A leucine in a surface loop, flanked by charged residues, marks this site on bacterial 4-oxalocrotonate decarboxylase. A 74-residue minibinder lies against that loop and the nearby strands. All structures and binding effects described here come from computation, and none is an experimental result.

Target sequence: MNEAERELLETVRRARAERRTVPSKGSERNVALEGAFRIQAELAAGRPLKGYKLGLVSPAKQRQMGIDRPVWGRVFSEMIHAHEVRLSDFIQPRVEPEVAALLASDLPAGSSEGAAMRAVAGFVLAVDILDSIWEGYRFTLAEVVADNTSGGGFLMGERLLEAPPAGDLELWLDGELLGRGPVTALGNPYRQLATLADMAGGLSAGQVVFLGSPAAAQPARPGTLTLLSAAGSLSARLV

Starting binder sequence: MYRITYNPELNLSVRVTPLPEEEREDRDERYLAAVLYNGDLYAIKVKPSDVSVDDEGFLEIPDERVLELLRERR

Predicted structure:
């Protein structure tokens, strides 16, 4: 790990320990994407891995960031919440509606889309509770990846679905619509899983993958958060 | 052919599919049960004696038996 990578590592570690935001260095951030993933791996040590999350799944955002595939973060067991989320546990949380895939079987690196289809047990409705150390969600590619691709917390529906829902995901906070977008904007989930398996060195049975959102993330505020879809709903209290 | 059953009172979702012969550790392990229970996913290799066919021709395992199989893994 070179000096620039160690500086970024310590920046992320300190910001999370102190629960404070840090301004992006912008073009002065001299860390390659591979180095940012080494930092993410270092910060993951000792934490019980539950799965992964995708970020930057939109082709438009990928072009803006100069990449041709999503980035990803690690999801740890303590990040999964049930019915209540305490917002004060986060630095600057935002929420977005998602679908997650659950794996019944291992999916090694190099696997085909067909292998991914066979490995998937099914899908659940999900909410990504993003949390970034980077002030105002402004960051470079290396900065966001080092910060675990803004992984903060996650909500999962209790019902395993055979397929992602048809139509739109709608995320509501009490009576206010926070965001809406078509599930098809997430693309082919099995292709995305095969790509992730390549990038992460394989996926394991029992893991969850949060597949990204068709809608822009919005600030988390207290209230009852409800994700609505054609396949049902998922609710939690933000306190 | 499979479907996913859901019991909301138990928060239990179950998918039963045939287990390919090359993945069997025991010749009696003919099926795979993927079980989502209280937010955790389990993959359980099961015997034909645990599996029935419902009125529509889909493979299933009674919910109580699924919970027993989960406890046996603990």
């Amino acid at each position: 790990m070179n000096e620039a990578e160690r500086e970024l590592l310590e920046t992320v570690r300190r910001a999370r320990a102190e629960r404070r935001t840090v301004p992006s260095k912008g073009s002065e951030r001299n860390v390659a994407l591979e180095g940012a993933f080494r930092i993410q791996a270092e910060l993951a040590a000792g934490r019980p891995l539950k799965g992964y999350k995708l970020g930057l799944v939109s082709p438009a955002k990928q072009r803006q960031m100069g990449i041709d595939r999503p980035v990803w973060g690690r999801v740890f067991s303590e990040m999964i919440h049930a019915h209540e989320v305490r917002l004060s546990d986060f630095i600057q949380p935002r929420v977005e509606p998602e679908v997650a895939a659950l794996l019944a079987s291992d999916l090694p690196a190099g696997s085909s889309e067909g292998a991914a289809m066979r490995a998937v047990a099914g899908f659940v409705l999900a909410v990504d509770i993003l949390d970034s150390i980077w002030e105002g969600y402004r960051f470079t590619l290396a900065e966001v990846v080092a910060d675990n691709t803004s992984g903060g917390g996650f909500l999962m529906g209790e019902r395993l679905l055979e397929a992602p829902p048809a139509g739109d995901l709608e995320l509501w906070l009490d009576g206010e619509l926070l965001g809406r977008g078509p599930v098809t904007a997430l693309g082919n989930p099995y292709r995305q899983l095969a790509t992730l398996a390549d990038m992460a060195g394989g996926l394991s049975a029992g893991q969850v993958v949060f597949l990204g959102s068709p809608a822009a993330a919005q600030p988390a505020r207290p209230g009852t958060l409800t994700l609505l879809s054609a396949a049902g709903s998922l609710s939690a209290r933000l306190v | 052919m499979y479907r996913i059953t859901y019991n909301p009172e138990l928060n239990l979702s179950v998918r039963v599919t045939p287990l390919p012969e090359e993945e069997r550790e025991d010749r009696d392990e003919r099926y795979l049960a993927a079980v989502l229970y209280n937010g955790d996913l389990y993959a359980i290799k099961v015997k034909p004696s645990d599996v029935s066919v419902d009125d529509e021709g889909f493979l299933e395992i009674p919910d109580e038996r699924v919970l027993e199989l989960l406890r046996e893994r603990r």

At the start, the binder's Ile4, Tyr6, Asn11 and Ser13 follow the target loop from Glu158 to Glu162, with Leu160 in the middle. The binder's Leu36 and Leu41 meet a nonpolar patch around target Leu102, while its Arg15 reaches target Val120 and Ala121 and its Asp40 pairs with target Lys50. Every edit below is made in the binder.

The first step combines p.Tyr2Lys, p.Ile4Asp and p.Asp40Pro. Tyr2 grazes the target's Glu162, Ile4 rests on its Leu160, Leu161 and Glu162 with a backbone hydrogen bond to the last, and Asp40 forms a salt bridge with its Lys50. Predicted affinity decreases sharply, and no reliable pose emerges. A carboxylate placed against leucines and the removal of a charge pair are both plausible causes, but they cannot be separated here.

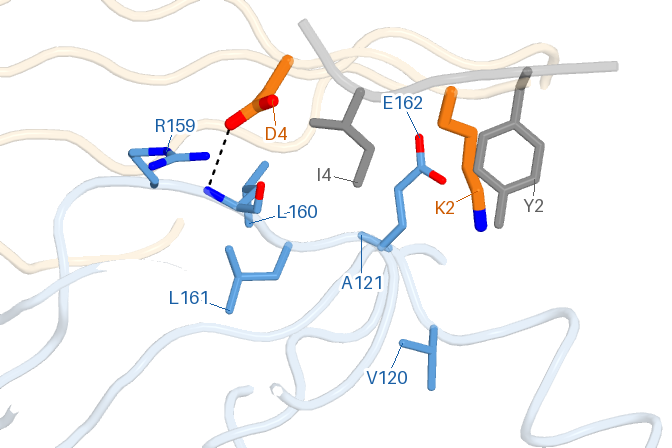
Edits p.Ile4Asp and p.Tyr2Lys near target Leu160, Leu161 and Glu162, with old side chains gray, new ones orange and target residues blue. The close-ups each come from a single predicted structure, whose polar contacts are dashed; a bond that most other predictions lack is treated as absent in the text.

Next come p.Arg15Gln, p.Asp40Glu and p.Leu41Ile. Arg15 hydrogen-bonds to the target's Val120 backbone and leans on its Ala121, Asp40 pairs with target Lys50, and Leu41 sits against target Leu102, Leu103, Ala121 and Gly206. The variant is a much poorer predicted binder, with no dependable placement. Conservative-looking edits still alter charge, reach or branching, and any of these could be responsible.

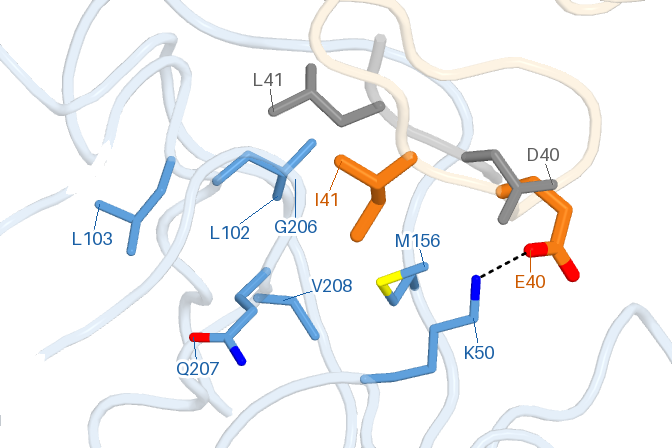
Edits p.Leu41Ile and p.Asp40Glu with target Lys50, Leu102, Leu103 and Gly206.

The edit p.Asn38Gly changes a loop residue that makes no lasting contact with the target. Predicted affinity increases, and this becomes the best design so far. Gly38 makes no lasting contact either, but the backbone of its neighbour Gly39 now hydrogen-bonds to target Lys50. Glycine tolerates unusual backbone angles, which may let the loop settle closer.

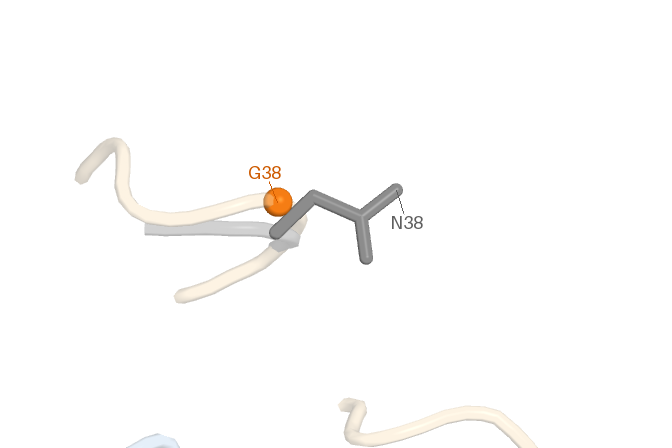
Edit p.Asn38Gly, with no target residue near enough to be drawn.

With p.Leu36Ala, a strand residue lying against target Leu102 and Leu160 is shortened. Predicted affinity is about the same, and Leu36 stays. Ala36 reaches only Leu160, and the pose shifts: the binder gains packing on target Glu158, Arg159 and Ser105 but loses hydrogen bonds to Glu162, Glu158 and Val120. These gains and losses may roughly cancel.

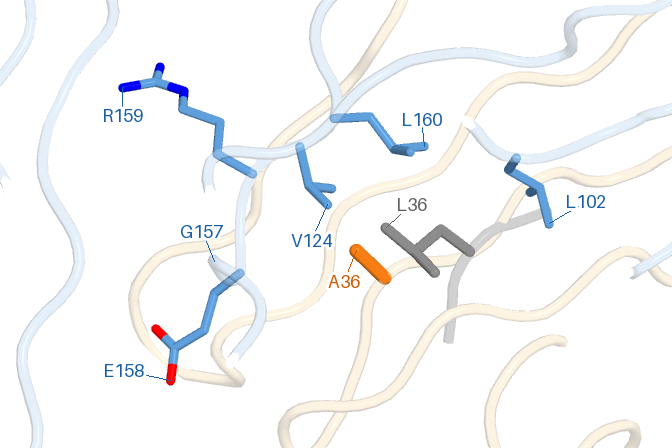
Edit p.Leu36Ala with target Leu102, Val124 and Leu160.

The following step pairs p.Ile4Val with p.Tyr6Val. Ile4 covers the target's Leu160 to Glu162, and Tyr6 lies against its Arg159. The result scores far below the best design so far and cannot be placed with confidence. Both replacements are smaller, so lost coverage of the target loop is a reasonable explanation.

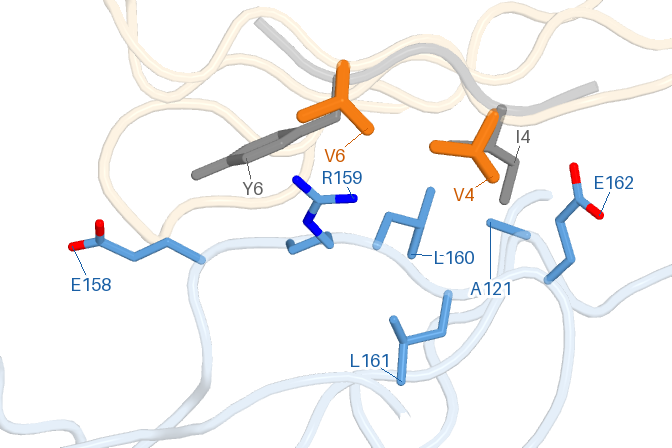
Edits p.Ile4Val and p.Tyr6Val along the target loop from Glu158 to Glu162.

In p.Asn11Gly, the binder gives up a side chain that touches and hydrogen-bonds to target Glu158. Predicted affinity hardly moves, and the edit is set aside. Gly11 only brushes Glu158, but the binder's Tyr6 now bonds to it and Ser13 meets target Arg159, while Ile4 loses its backbone bond and Arg15 loses contacts. Tyr6 may be standing in for the asparagine.

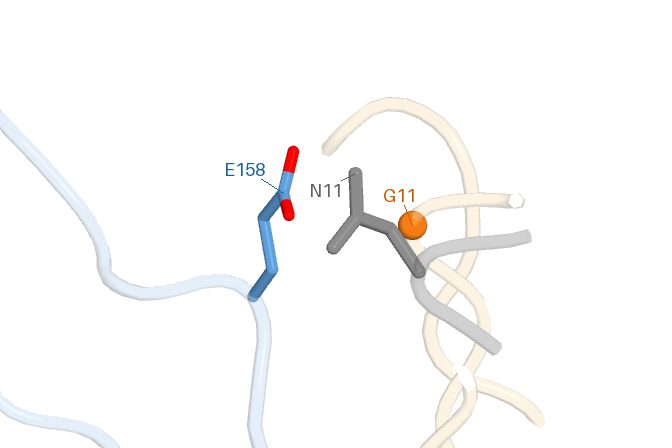
Edit p.Asn11Gly beside target Glu158.

The edit p.Tyr6Asp replaces the ring resting on target Arg159. Predicted affinity is much lower, and the model finds no convincing pose. Aspartate might seem a natural partner for arginine, but it offers little packing surface and brings negative charge near target Glu158. Either could explain the loss.

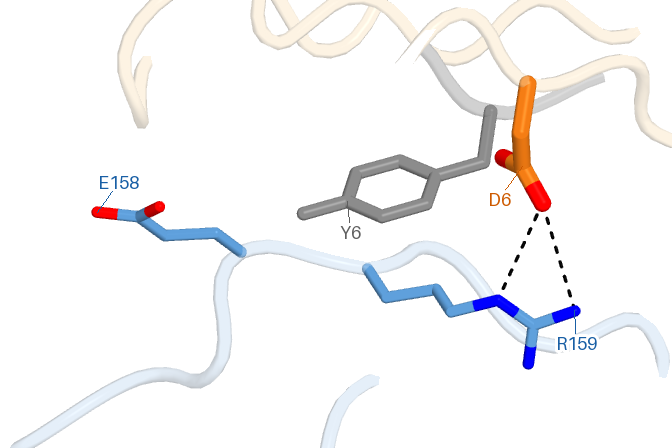
Edit p.Tyr6Asp with target Glu158 and Arg159.

Two valines enter with p.Ile4Val and p.Arg15Val. Ile4 lies on the target's Leu160 to Glu162, and Arg15 hydrogen-bonds to the backbone of its Val120 and Ala121. This is a far poorer predicted binder, without a settled pose. Valine cannot donate a side-chain hydrogen bond at position 15 and covers less at position 4, though neither edit is tested alone.

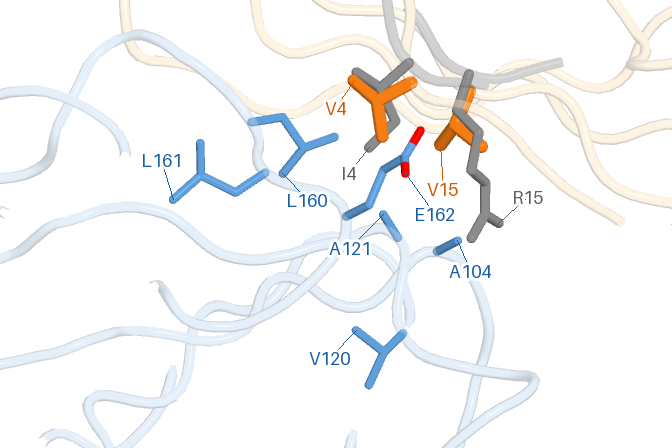
Edits p.Ile4Val and p.Arg15Val with target Val120, Ala121, Leu160 and Glu162.

Another step joins p.Arg15Ile, p.Leu32Tyr and p.Leu41Ile. Arg15 bonds to the target backbone at Val120 and Ala121, Leu32 skims target Ala104, and Leu41 contacts target Leu102, Leu103 and Ala121. Predicted affinity decreases steeply, leaving no trustworthy pose. As in the second step, the positive charge at position 15 goes and isoleucine arrives at 41, so both remain suspects, along with the bulkier residue at 32.

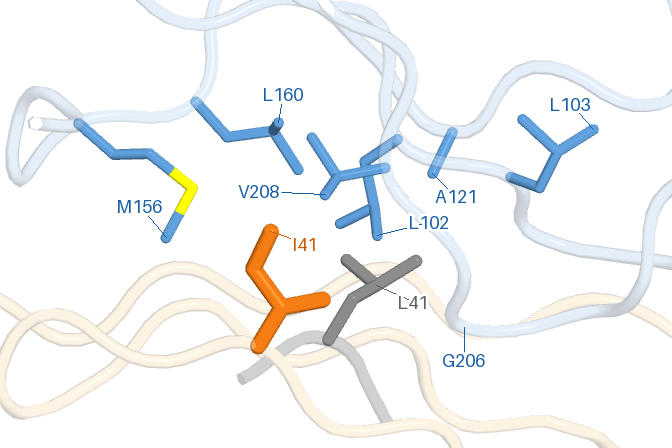
Edit p.Leu41Ile with target Leu102, Leu103 and Ala121.

The edit p.Ala34Asp changes a small strand residue in faint contact with target Ala104 and Ala121. The variant scores well below the best design so far. Asp34 presses on Ala121, and the binder's Leu41 loses contact with target Leu103. A carboxylate probably sheds water here without finding a compensating partner.

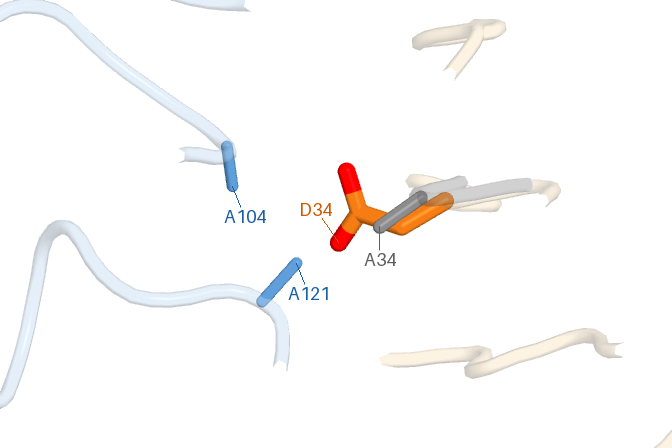
Edit p.Ala34Asp with target Ala104 and Ala121.

With p.Asn11Lys, a positive side chain replaces the asparagine bonded to target Glu158. Predicted affinity is essentially unchanged, so Asn11 remains. Lys11 does form a salt bridge with Glu158, but trading one polar interaction for another may gain little when water competes for both.

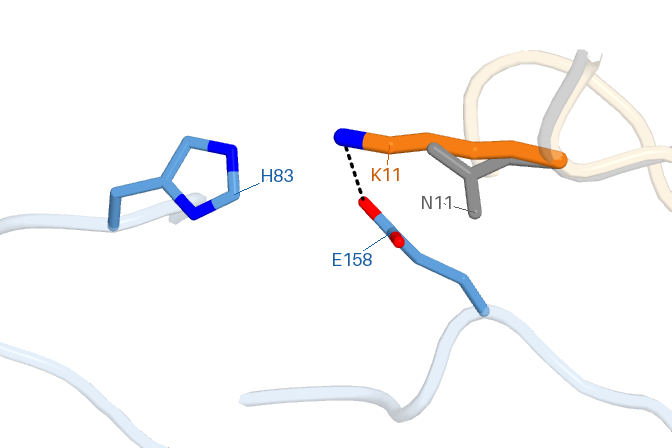
Edit p.Asn11Lys with target His83 and Glu158.

Then p.Ser13Val alters a strand residue that touches target Leu160 and hydrogen-bonds to its backbone. Predicted affinity is far lower, and no reliable complex is modelled. Valine lacks the hydroxyl and adds bulk, so it probably both removes the bond and crowds the target's main chain.

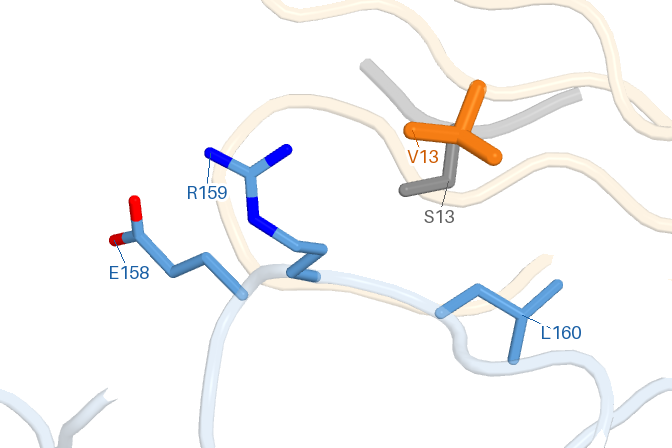
Edit p.Ser13Val with target Glu158, Arg159 and Leu160.

The edits p.Leu41Tyr and p.Ala43Val enlarge two residues on one strand. Leu41 contacts target Leu102, Leu103 and Ala121, and Ala43 touches target Ala104. The variant is a better predicted binder, and both edits join the best design so far. Tyr41 spreads over target Leu102, Leu103, Gly206, Gln207 and Val208, hydrogen-bonds to the Leu103 backbone, and uses its own backbone to bond with Lys50. Val43 meets target Gly206.

Elsewhere, the binder's Tyr6 engages target Glu158 and Ser13 meets Arg159, while Ile4 loses its backbone bond and Arg15 some of its contacts. A ring with a polar tip seems well suited to a nonpolar patch edged by backbone, although the valine may share the credit.

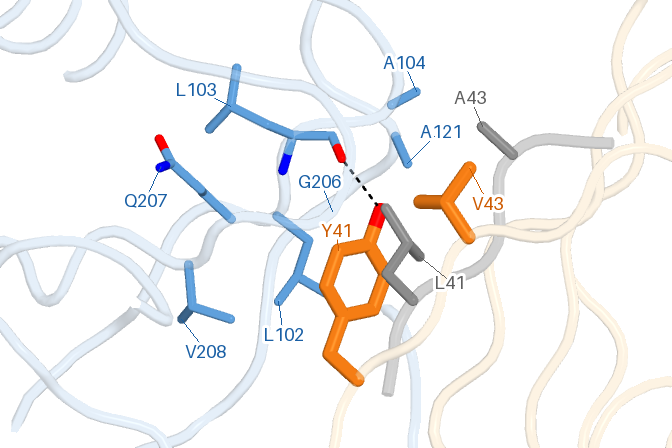
Edits p.Leu41Tyr and p.Ala43Val with target Leu102, Leu103, Gly206, Gln207 and Val208.

The next step brings p.Ile4Thr, p.Ser13Arg and p.Glu23Arg. Ile4 covers the target's Leu160 to Glu162, and Ser13 bonds to its Leu160 backbone. Glu23 touches target Ser105 and bonds to the backbone of target Asp106, close to that residue's like charge. Predicted affinity decreases greatly, and the pose is uncertain. Any relief of repulsion at position 23 may be outweighed by crowding at 13 or weaker packing at 4.

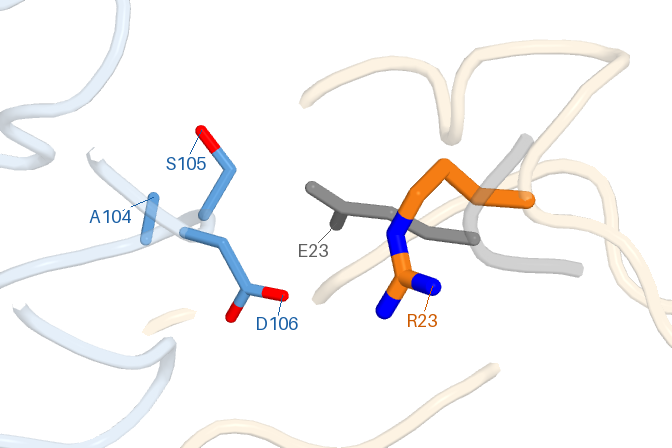
Edit p.Glu23Arg, laid onto the earlier design's pose, with target Ser105 and Asp106.

In p.Tyr6Trp and p.Gly38Ile, both side chains grow. Tyr6 lies on target Glu158 and Arg159 and hydrogen-bonds to the former, while Gly38 just reaches target Ala82. Predicted affinity is lower. Trp6 keeps only the Arg159 contact, and Ile38 grazes target Ala82 and His83. The loss could reflect the missing tyrosine hydroxyl, a stiffer loop, or both.

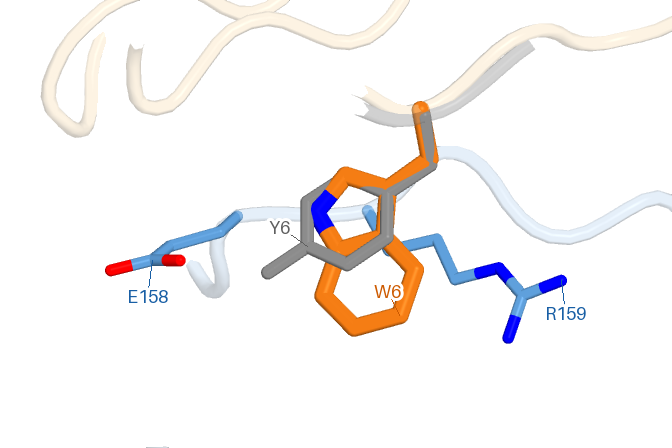
Edit p.Tyr6Trp with target Glu158 and Arg159.

Now p.Tyr2Ser, p.Asn11Gly and p.Arg15Lys are made together. Tyr2 brushes target Glu162, Asn11 rests on target Glu158, and Arg15 bonds to the target's Ala121 backbone and pairs with its Glu162. This variant scores above the best design so far and replaces it. Lys15 preserves both of arginine's interactions, Ser2 has no stable contact, and Gly11 scarcely meets Glu158. The binder's Ser13 gains a hydrogen bond to the Glu158 backbone, while Leu36 withdraws from target Glu158 and Arg159. The new bond may help, but no single edit can be credited, and p.Asn11Gly alone made no clear difference earlier.

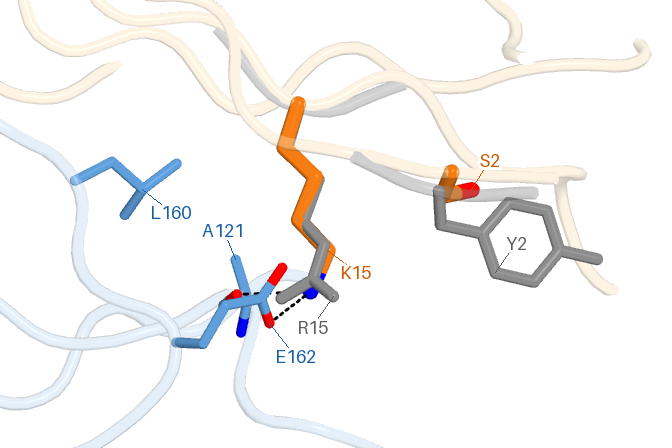
Edits p.Arg15Lys and p.Tyr2Ser with target Ala121, Leu160 and Glu162.

The edits p.Ala34Ser, p.Glu56Asp and p.Asp63Pro follow. Ala34 lightly touches target Ala121 and Leu160, and the other two residues have no regular target contact. Predicted affinity stays about level, and none is kept. Ser34 adds a faint touch on target Ala104, while positions 56 and 63 remain uninvolved. A small, neutral side chain seems to fit where aspartate did not.

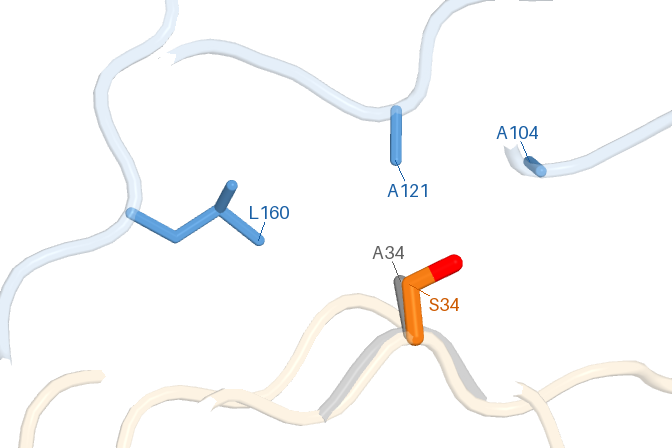
Edit p.Ala34Ser with target Ala104, Ala121 and Leu160.

A further step pairs p.Ala34Ser with p.Glu60Val. Ala34 again skims target Ala121 and Leu160, and Glu60 makes no steady contact. The variant scores about even with the best design so far, which stands. Ser34 lightly meets target Ala104, Ala121 and Leu160, and Val60 does not engage the target, so the interface appears little altered.

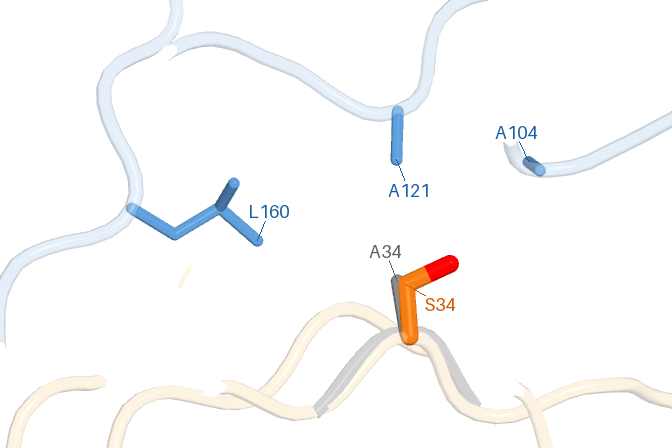
Edit p.Ala34Ser, from the variant that also carries p.Glu60Val, with target Ala104, Ala121 and Leu160.

The best design overall carries p.Tyr2Ser, p.Asn11Gly, p.Arg15Lys, p.Asn38Gly, p.Leu41Tyr and p.Ala43Val. Its predicted affinity is much higher than that of the starting binder, and its interface is modelled with confidence.

Final binder sequence: MSRITYNPELGLSVKVTPLPEEEREDRDERYLAAVLYGGDYYVIKVKPSDVSVDDEGFLEIPDERVLELLRERR

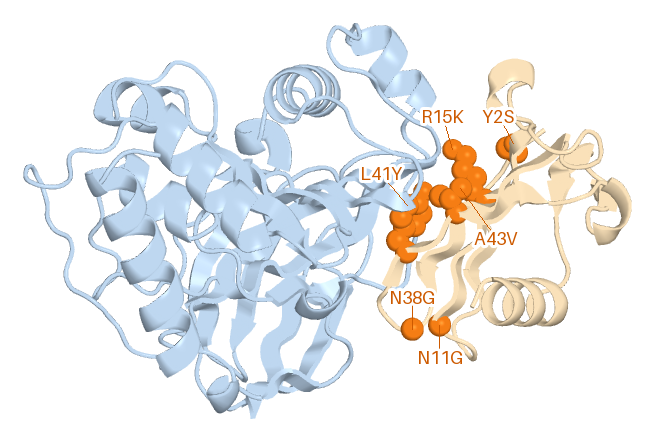
The whole final complex, with the target pale blue, the binder pale orange and side chains that differ from the start as orange spheres.

Along the target's Glu158 to Glu162 loop, the predictions favor a binder with isoleucine at position 4 for nonpolar cover, tyrosine at 6 for packing and hydrogen bonding, and a small serine at 13 to bond with the backbone. At binder position 15 they favor a long, positive side chain that reaches the target's Ala121 backbone and Glu162. Over the target's Leu102, Leu103 and Gly206 to Val208, they favor tyrosine at binder position 41 together with valine at 43. Nearby, glycine suits the binder loop at 38, and Asp40 retains its salt bridge with target Lys50. Binder positions 11 and 36 tolerate the changes tried, and 34 accepts a small neutral residue.

The clearest things to avoid, each predicted to be very costly alone, are aspartate at binder position 6 or 34 and valine at 13. Shrinking Ile4, removing the charge at 15, replacing Asp40 and putting isoleucine at 41 also appear unfavorable, though that evidence comes only from combined edits.